# Designing a minibinder against a mandelate racemase-family protein

The site posed a mixed chemical problem: hydrophobic side chains lay among charged groups and loops with exposed backbone, so a binder had to cover greasy surface while satisfying polar neighbours. The target was a mandelate racemase/muconate lactonizing enzyme C-terminal domain-containing protein from the Terrabacteria group, and the binder was a 66-residue, two-helix miniprotein. All structures and binding effects here were computed, and would need experiments to confirm them.

Target sequence: MRLESDRVKITNVKTTVVSLPRAATLTTSYGSGETSTTVLVELFTNEGLTGIGQTAVAPRSYGETAEGIMANIQAHLAPAVIGESPREIERLCRKMHAALPHHWSSHAGVEFALWDLTGKALGVPVYELLGGKVREGVSLMGFVHHDTPDRMAGHAREALDEHGYPVLKMKVGLDPREDVARYRAVAEAVGDRAVLQVDGNTGYTLVEAIPALTTMERIGGLGAIEQPVERIEDLAEIARRLATPVMADEAIYPPQDAIEVVRRKAASLALMKITKHGGLLNVQKIAAVFDAAGLTLSAAIYYDVIAAAAAHFAAATPCVEWPSPYTYLQDTLLQKPLAPEGLLLRVPAGPGLGVELDPDKVRQYTVAGPVVGGLKQRLAL

Starting binder: MLRWFQRQVRRAQERVDRARRRLRSSRSSGSSSGDDEDDSARDLRDAERKLRHAQRELRRWERRRR

The predicted pose of the binder on its target:
Amino acid sequence: MRLESDRVKITNVKTTVVSLPRAATLTTSYGSGETSTTVLVELFTNEGLTGIGQTAVAPRSYGETAEGIMANIQAHLAPAVIGESPREIERLCRKMHAALPHHWSSHAGVEFALWDLTGKALGVPVYELLGGKVREGVSLMGFVHHDTPDRMAGHAREALDEHGYPVLKMKVGLDPREDVARYRAVAEAVGDRAVLQVDGNTGYTLVEAIPALTTMERIGGLGAIEQPVERIEDLAEIARRLATPVMADEAIYPPQDAIEVVRRKAASLALMKITKHGGLLNVQKIAAVFDAAGLTLSAAIYYDVIAAAAAHFAAATPCVEWPSPYTYLQDTLLQKPLAPEGLLLRVPAGPGLGVELDPDKVRQYTVAGPVVGGLKQRLAL
Amino acid sequence: MLRWFQRQVRRAQERVDRARRRLRSSRSSGSSSGDDEDDSARDLRDAERKLRHAQRELRRWERRRR
């Protein structure tokens, strides 16, 4: 039946750069940051429905700047979707790719809004469009903030006392000897209470990685080795040499990278970051390849509207069985916060993504824009 | 998490079983070389090491629950 939803056409695209303070400083091999900058995308329609999307600004990781994403969306992606039905997500994604290839963060921002619109037009949550949910919420991992060995041991104990996380993630990929010292202190403090996941953010060479990771494995408690090196050949060598599962992260952008990870036997775990993959369609294709190959997934749950989209993906994807990382911010852009209940982030059950923007919060945290493109408003006379 | 650890043990055992079959085949085949047999023996040792690791991690996880 093609009724009211077929009449919905996109008329305008609004983009806004927002920046929110984090609850804790994030340290990676790429640097440290106290804020999370994102681009909000709002799609307006001729029927009064509005779809919301959001994408991460991470130029050193994902290669796109806030200014670039704003320009990419308004000049190239918005023209591809204006006048179109939001329900035709595959066709519109191909059209956007033809207009501006290889800009996955820009694509993701628009695509999430297409999913939100489609879910609203059909009166269903997005996870119903992804195959139906297999869980009520996403199991979460904890994070050990980077610090000296003794302070990290303390942070690990506090995290486990507060929430009993099954997995704690900690930073490595810096200096191998200092990383081993930090790992030893955390592993000793944690004992059998959780497994540890180390994240190198490609910071090691292979020569550095093998001795350091072998030592961490021998210390015990190591459950996952996340992207210790950059090159997929080196990642595969680590996966072969060590018994601890390797988790791919930076190795995966478009679906073709998932095939390469499987072909090379480079990992048995993967962390999905739906903005760098270009949106829900691509991450579903990636997940299909990995599921068929027997990998287990985790899904990064970052921030507000992106977090809602990631929650819908994870709720509908059986192989997302590894606990997912979640980033706390000091505030939210949503009318109703999307926040964990203990170890679980419940997937929003409302139509679309199941979340809505708070206009006052958006205004408060706006650092650039808004910019509105599309059909001109008819002059009132 | 328990089902995930149990699955890792099962998969590691399957890899050991496959590696054993490959080693037997390389020894009984008239077309195998010494390099092929050495590679197969190394693969079996690596698979057995990974199985022992998976078994240890499952036991460690089981201790966490009690």
């Amino acid at each position: 039946m093609r009724l009211e939803s077929d009449r919905v056409k996109i008329t305008n695209v609004k983009t806004t750069v927002v920046s929110l303070p984090r609850a804790a400083t994030l340290t990676t091999s790429y640097g440290s940051g106290e804020t999370s900058t994102t681009v909000l995308v709002e799609l307006f329609t001729n029927e009064g429905l509005t779809g919301i999307g959001q994408t991460a600004v991470a130029p050193r990781s994902y290669g796109e700047t806030a200014e670039g994403i704003m320009a990419n969306i308004q000049a190239h992606l918005a023209p591809a979707v204006i006048g179109e039905s939001p329900r035709e997500i595959e066709r519109l994604c191909r059209k956007m790719h033809a207009a501006l290839p290889h800009h996955w963060s820009s694509h993701a921002g628009v695509e999430f809004a297409l999913w939100d619109l489609t879910g609203k037009a059909l009166g269903v949550p997005v996870y119903e469009l992804l195959g139906g949910k297999v869980r009520e919420g996403v199991s979460l991992m904890g994070f050990v903030h980077h610090d000296t060995p003794d302070r990290m041991a303390g942070h690990a104990r506090e995290a486990l006392d507060e929430h009993g996380y099954p997995v704690l993630k900690m930073k490595v990929g810096l200096d191998p000897r200092e990383d081993v010292a930090r790992y030893r202190a955390v592993a000793e403090a944690v004992g059998d209470r959780a497994v540890l996941q180390v994240d190198g953010n490609t910071g090691y060479t292979l020569v550095e990685a093998i001795p350091a990771l072998t030592t961490m494995e021998r210390i015990g408690g190591l459950g996952a080795i996340e992207q210790p090196v950059e090159r997929i050949e080196d990642l595969a060598e680590i996966a072969r040499r060590l018994a601890t599962p390797v988790m791919a992260d930076e190795a995966i952008y478009p679906p073709q990278d998932a095939i390469e990870v499987v072909r090379r036997k480079a990992a048995s775990l993967a962390l999905m970051k739906i903005t760098k993959h270009g949106g829900l369609l691509n991450v579903q294709k990636i997940a299909a390849v990995f599921d068929a190959a027997g990998l287990t997934l985790s899904a990064a749950i970052y921030y507000d509207v992106i977090a809602a989209a990631a929650a819908h993906f994870a709720a509908a994807t059986p192989c997302v069985e590894w606990p997912s990382p979640y980033t706390y911010l000091q505030d939210t852009l949503l009318q109703k916060p999307l926040a964990p209940e203990g170890l679980l982030l419940r997937v929003p059950a409302g139509p679309g993504l199941g979340v809505e923007l708070d206009p006052d919060k958006v205004r408060q945290y706006t650092v650039a824009g808004p910019v509105v493109g599309g059909l001109k408003q008819r002059l009132a006379l | 998490m328990l089902r995930w650890f149990q699955r890792q043990v099962r998969r590691a055992q399957e890899r050991v079983d496959r590696a054993r079959r490959r080693l037997r085949s390389s020894r009984s085949s008239g077309s195998s070389s010494g390099d092929d047999e050495d590679d197969s023996a190394r693969d079996l040792r690596d698979a057995e090491r990974k199985l022992r690791h998976a078994q240890r991690e499952l036991r460690r996880w089981e201790r966490r629950r009690r």

Each mutant was built from and compared with the parent sequence, meaning the best design up to that point. Residues numbered above 66 belong to the target.

## 1. R15G and W61E

With R15G and W61E swapped in, the binder was predicted to bind much like the parent sequence. Position 15, in helix 1, made no lasting target contact as either residue. In helix 2, Trp61 had rested on the target's Pro166 and Val195, and glutamate gave up both. Binder Met1 picked up Pro166, perhaps compensating, while other contacts came and went. Neither swap was kept.

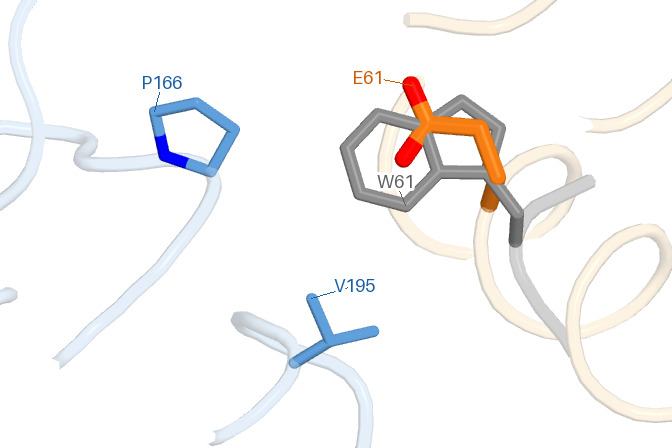
W61E beside target Pro166 and Val195, with the old side chain gray, the new one orange and target residues blue. These views use one predicted model apiece and draw its polar contacts as dashes; the text counts only contacts that most of the models share.

## 2. R64I

Mutant R64I showed a loss in predicted affinity. Near the end of helix 2, Arg64 had hydrogen-bonded to the backbone of target Gly164 and Arg193. Isoleucine lay against Asp192, Arg193 and Ala194, but its side chain cannot donate hydrogen bonds, which probably explained the loss. Arg64 stayed.

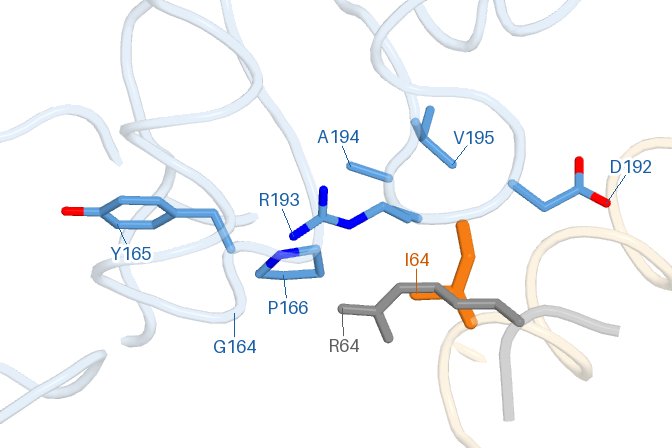
R64I with target Gly164, Asp192, Arg193, Ala194 and nearby residues.

## 3. R49Y

The R49Y swap tended to improve modelled binding. Arg49, in helix 2, had only grazed the target from Arg240 to Ala243. Tyrosine packed against Ala243 and hydrogen-bonded to Glu217. A ring tipped with a hydroxyl seemed to suit this pairing of a methyl group and a carboxylate, and removing a positive charge near Arg240 and Arg241 may also have helped. This mutant became the parent sequence.

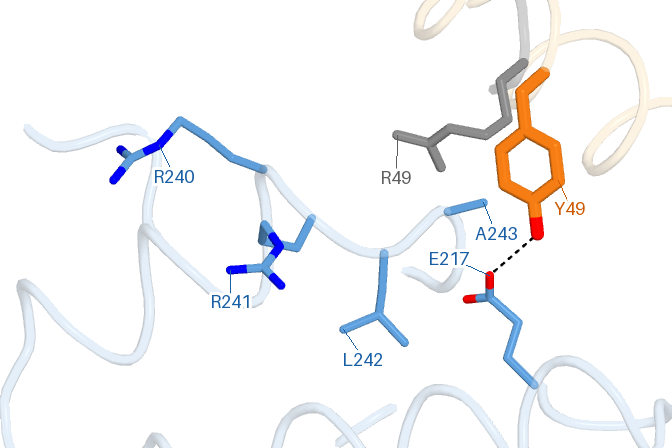
R49Y with target Glu217 and Arg240 through Ala243.

## 4. H53Y and E57M

Swapping in H53Y and E57M gave a stronger binder by prediction. Both sat further along helix 2. Tyr53 kept histidine's packing against target Glu217 and Ala243 and added a hydrogen bond to the Leu222 backbone. Glu57 had merely brushed Gly221 and Leu222, whereas the flexible, nonpolar methionine settled onto Val195 and Gly221. Binder Tyr49 also gained packing against Glu217. Either swap, or both, could have supplied the benefit, and both joined the parent sequence.

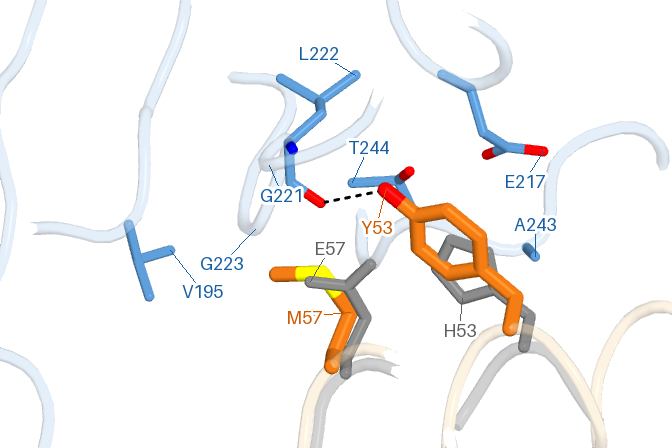
H53Y and E57M with target residues including Val195, Glu217, Gly221, Leu222 and Ala243.

## 5. W4F and R56Y

The mutant carrying W4F and R56Y showed essentially no change in computed affinity. In helix 1, Trp4 had lain against target Pro245, Leu269, Thr296 and Trp322, and the smaller phenylalanine held all but Pro245. In helix 2, Arg56 had lacked a stable partner, while Tyr56 packed against Gly220 and hydrogen-bonded to the Gly221 backbone. The added contacts brought no net predicted benefit, and the pair was dropped.

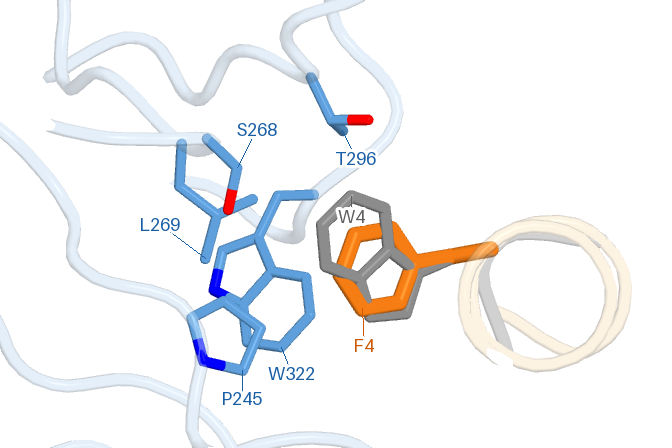
W4F with target Pro245, Ser268, Leu269, Thr296 and Trp322.

## 6. R11K

R11K tended to leave predicted binding alone. Lysine made the same hydrogen bond from helix 1 to the target's Gly294 backbone that arginine had, as might be expected of another long, positively charged donor. The parent sequence kept Arg11.

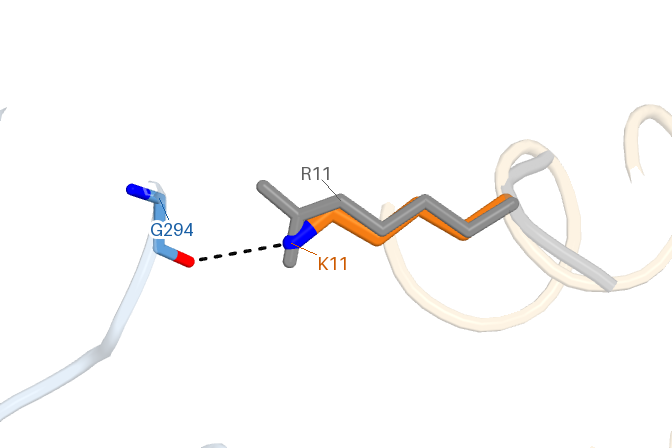
R11K beside target Gly294.

## 7. W4F and S31R

With W4F and S31R swapped in, the binder ended up about level with the parent sequence in predicted binding. This time Phe4 reached all four of tryptophan's target partners. Position 31, in the binder's connecting loop, had no persistent contact before or after. Elsewhere, binder Arg3 gained a salt bridge to target Glu321, and Tyr49 lost its packing against Ala243. Neither swap was carried forward.

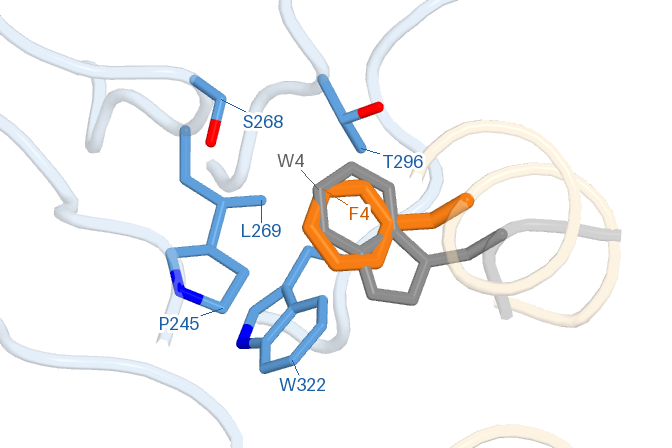
W4F near target Pro245, Leu269, Thr296 and Trp322.

## 8. W4F

Tested alone, W4F produced no real change in modelled affinity. Phenylalanine again covered target Pro245, Leu269, Thr296 and Trp322, suggesting that either aromatic ring could serve this largely hydrophobic patch. Binder Arg3 paired with Glu321 and Gln8 touched Pro245, while Tyr49 let go of Ala243. Trp4 was retained.

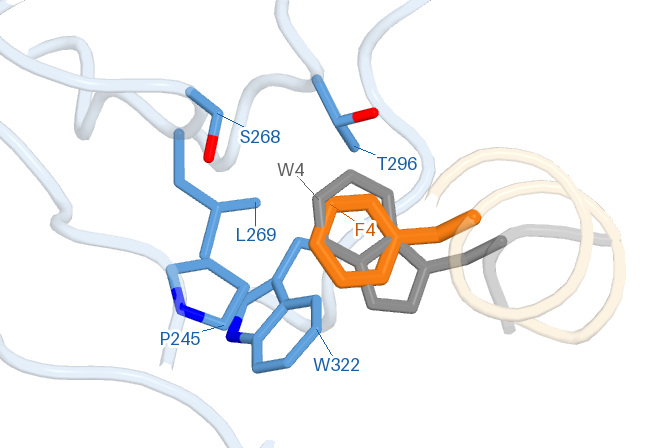
W4F against target Pro245, Ser268, Leu269, Thr296 and Trp322.

## 9. Y53F and R60M

Together, Y53F and R60M made predicted binding far worse. No reliable bound structure emerged, so the new contacts were unknown. Phenylalanine lacked the hydroxyl available for Tyr53's bond to target Leu222. Methionine could reproduce neither Arg60's salt bridge to Asp192 nor its hydrogen bond to the Gly191 backbone. Removing polar anchors from helix 2 was a plausible cause, though the blame could not be divided between the swaps. Both were discarded.

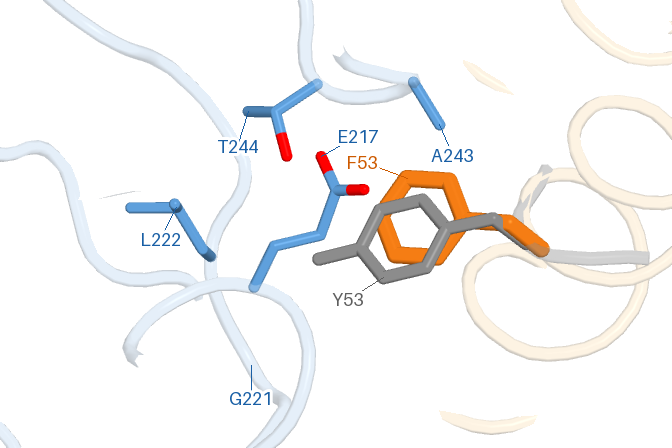
Y53F laid onto the parent sequence's pose, near target Glu217, Leu222 and Ala243.

## 10. Y49F and Y53R

Swapping in Y49F and Y53R left a weaker binder in the model. Phe49 stayed against target Ala243 but lost both the hydrogen bond and the packing with Glu217. Arg53 still lay against Glu217 and Ala243, without the bond to Leu222, and binder Met57 slipped off Gly221. The missing hydrogen bonds may have mattered, but neither swap was isolated. Both tyrosines remained.

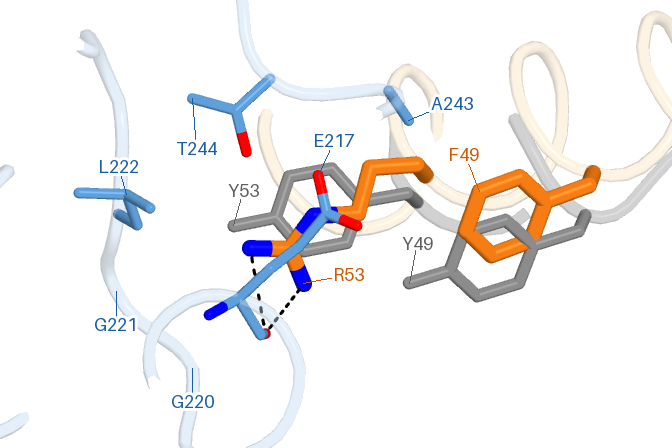
Y49F and Y53R with target residues including Glu217, Leu222 and Ala243.

## 11. W4F and R7M

For the W4F and R7M mutant, computed affinity was about unchanged. Phe4 preserved the packing of Trp4. Also in helix 1, Arg7 had hydrogen-bonded to target Thr296 and formed a salt bridge with Glu321, whereas methionine only skimmed Gly294 and Thr296. Binder Arg3 took up Glu321, possibly covering the loss, and Gln8 reached Pro245. The parent sequence stood.

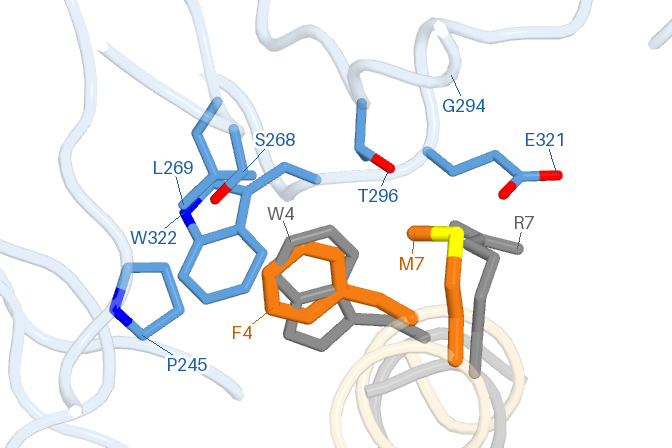
W4F and R7M with target residues including Leu269, Gly294, Thr296, Glu321 and Trp322.

## 12. R7N and R11E

R7N with R11E had little effect on predicted binding. Neither new side chain held a target contact, so the arginines' bonds to Thr296, Glu321 and Gly294 all disappeared. Binder Arg3 again paired with Glu321. These polar links from helix 1 therefore appeared dispensable or replaceable, but the swaps offered no advantage and were not kept.

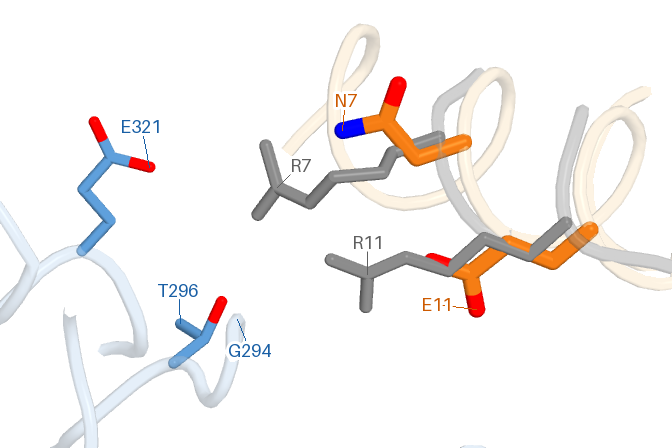
R7N and R11E with target Gly294, Thr296 and Glu321.

## 13. R11Q and Y53R

With R11Q and Y53R swapped in, the binder was predicted to be weaker. Gln11 lost the bond to target Gly294. Arg53 kept tyrosine's packing and its Leu222 bond, adding a salt bridge to Glu217 and a hydrogen bond to Thr244, while binder Tyr49 lost its packing against Glu217. This richer set of bonds did not explain the decline. Since position 11 had tolerated other swaps, Y53R was the likelier cause, perhaps because a flexible, charged side chain is costlier to bury than a ring. Neither swap was adopted.

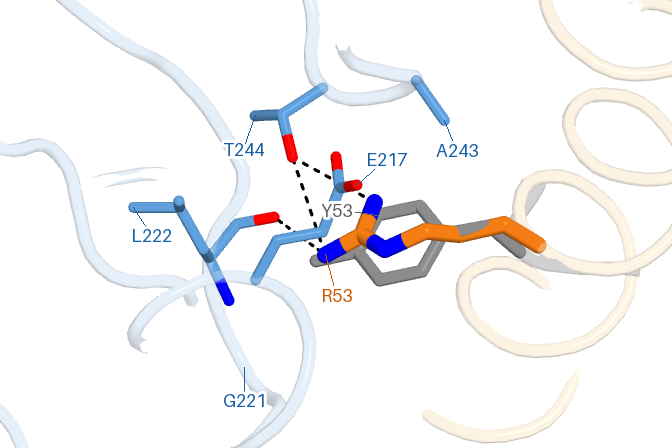
Y53R with target Glu217, Gly221, Leu222, Ala243 and Thr244.

## The resulting design

The best design was mutant 4, carrying R49Y, H53Y and E57M. It was predicted to bind better than the starting binder, with a confidently modelled interface.

Final binder: MLRWFQRQVRRAQERVDRARRRLRSSRSSGSSSGDDEDDSARDLRDAEYKLRYAQRMLRRWERRRR

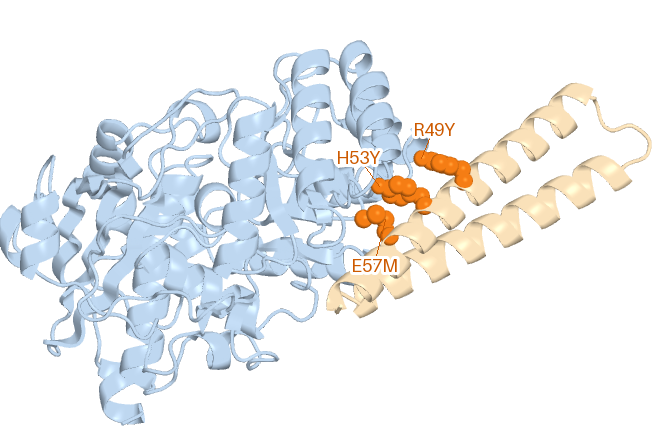
The final complex, with the target pale blue, the binder pale orange and the side chains changed from the start as orange spheres.

## What the predictions favored

Helix 2 carried the predicted gains. The models favored tyrosines at binder positions 49 and 53, packing around target Glu217 and Ala243 and hydrogen-bonding to Glu217 and the Leu222 backbone. Alongside them, they favored a nonpolar methionine at 57, over Val195 and Gly221. Arginines at 60 and 64 supplied long hydrogen-bond donors for the target's loops around Asp192 and Gly164.

Helix 1 was more forgiving. Either tryptophan or phenylalanine at position 4 covered the patch around target Leu269 and Trp322, and the arginines at 7 and 11 could be replaced at little predicted cost.

The predictions argued against isoleucine at 64 and against removing the polar groups at 53 and 60 together. Arginine at 53 also looked best avoided, even when it added bonds, although it was only tested alongside other swaps.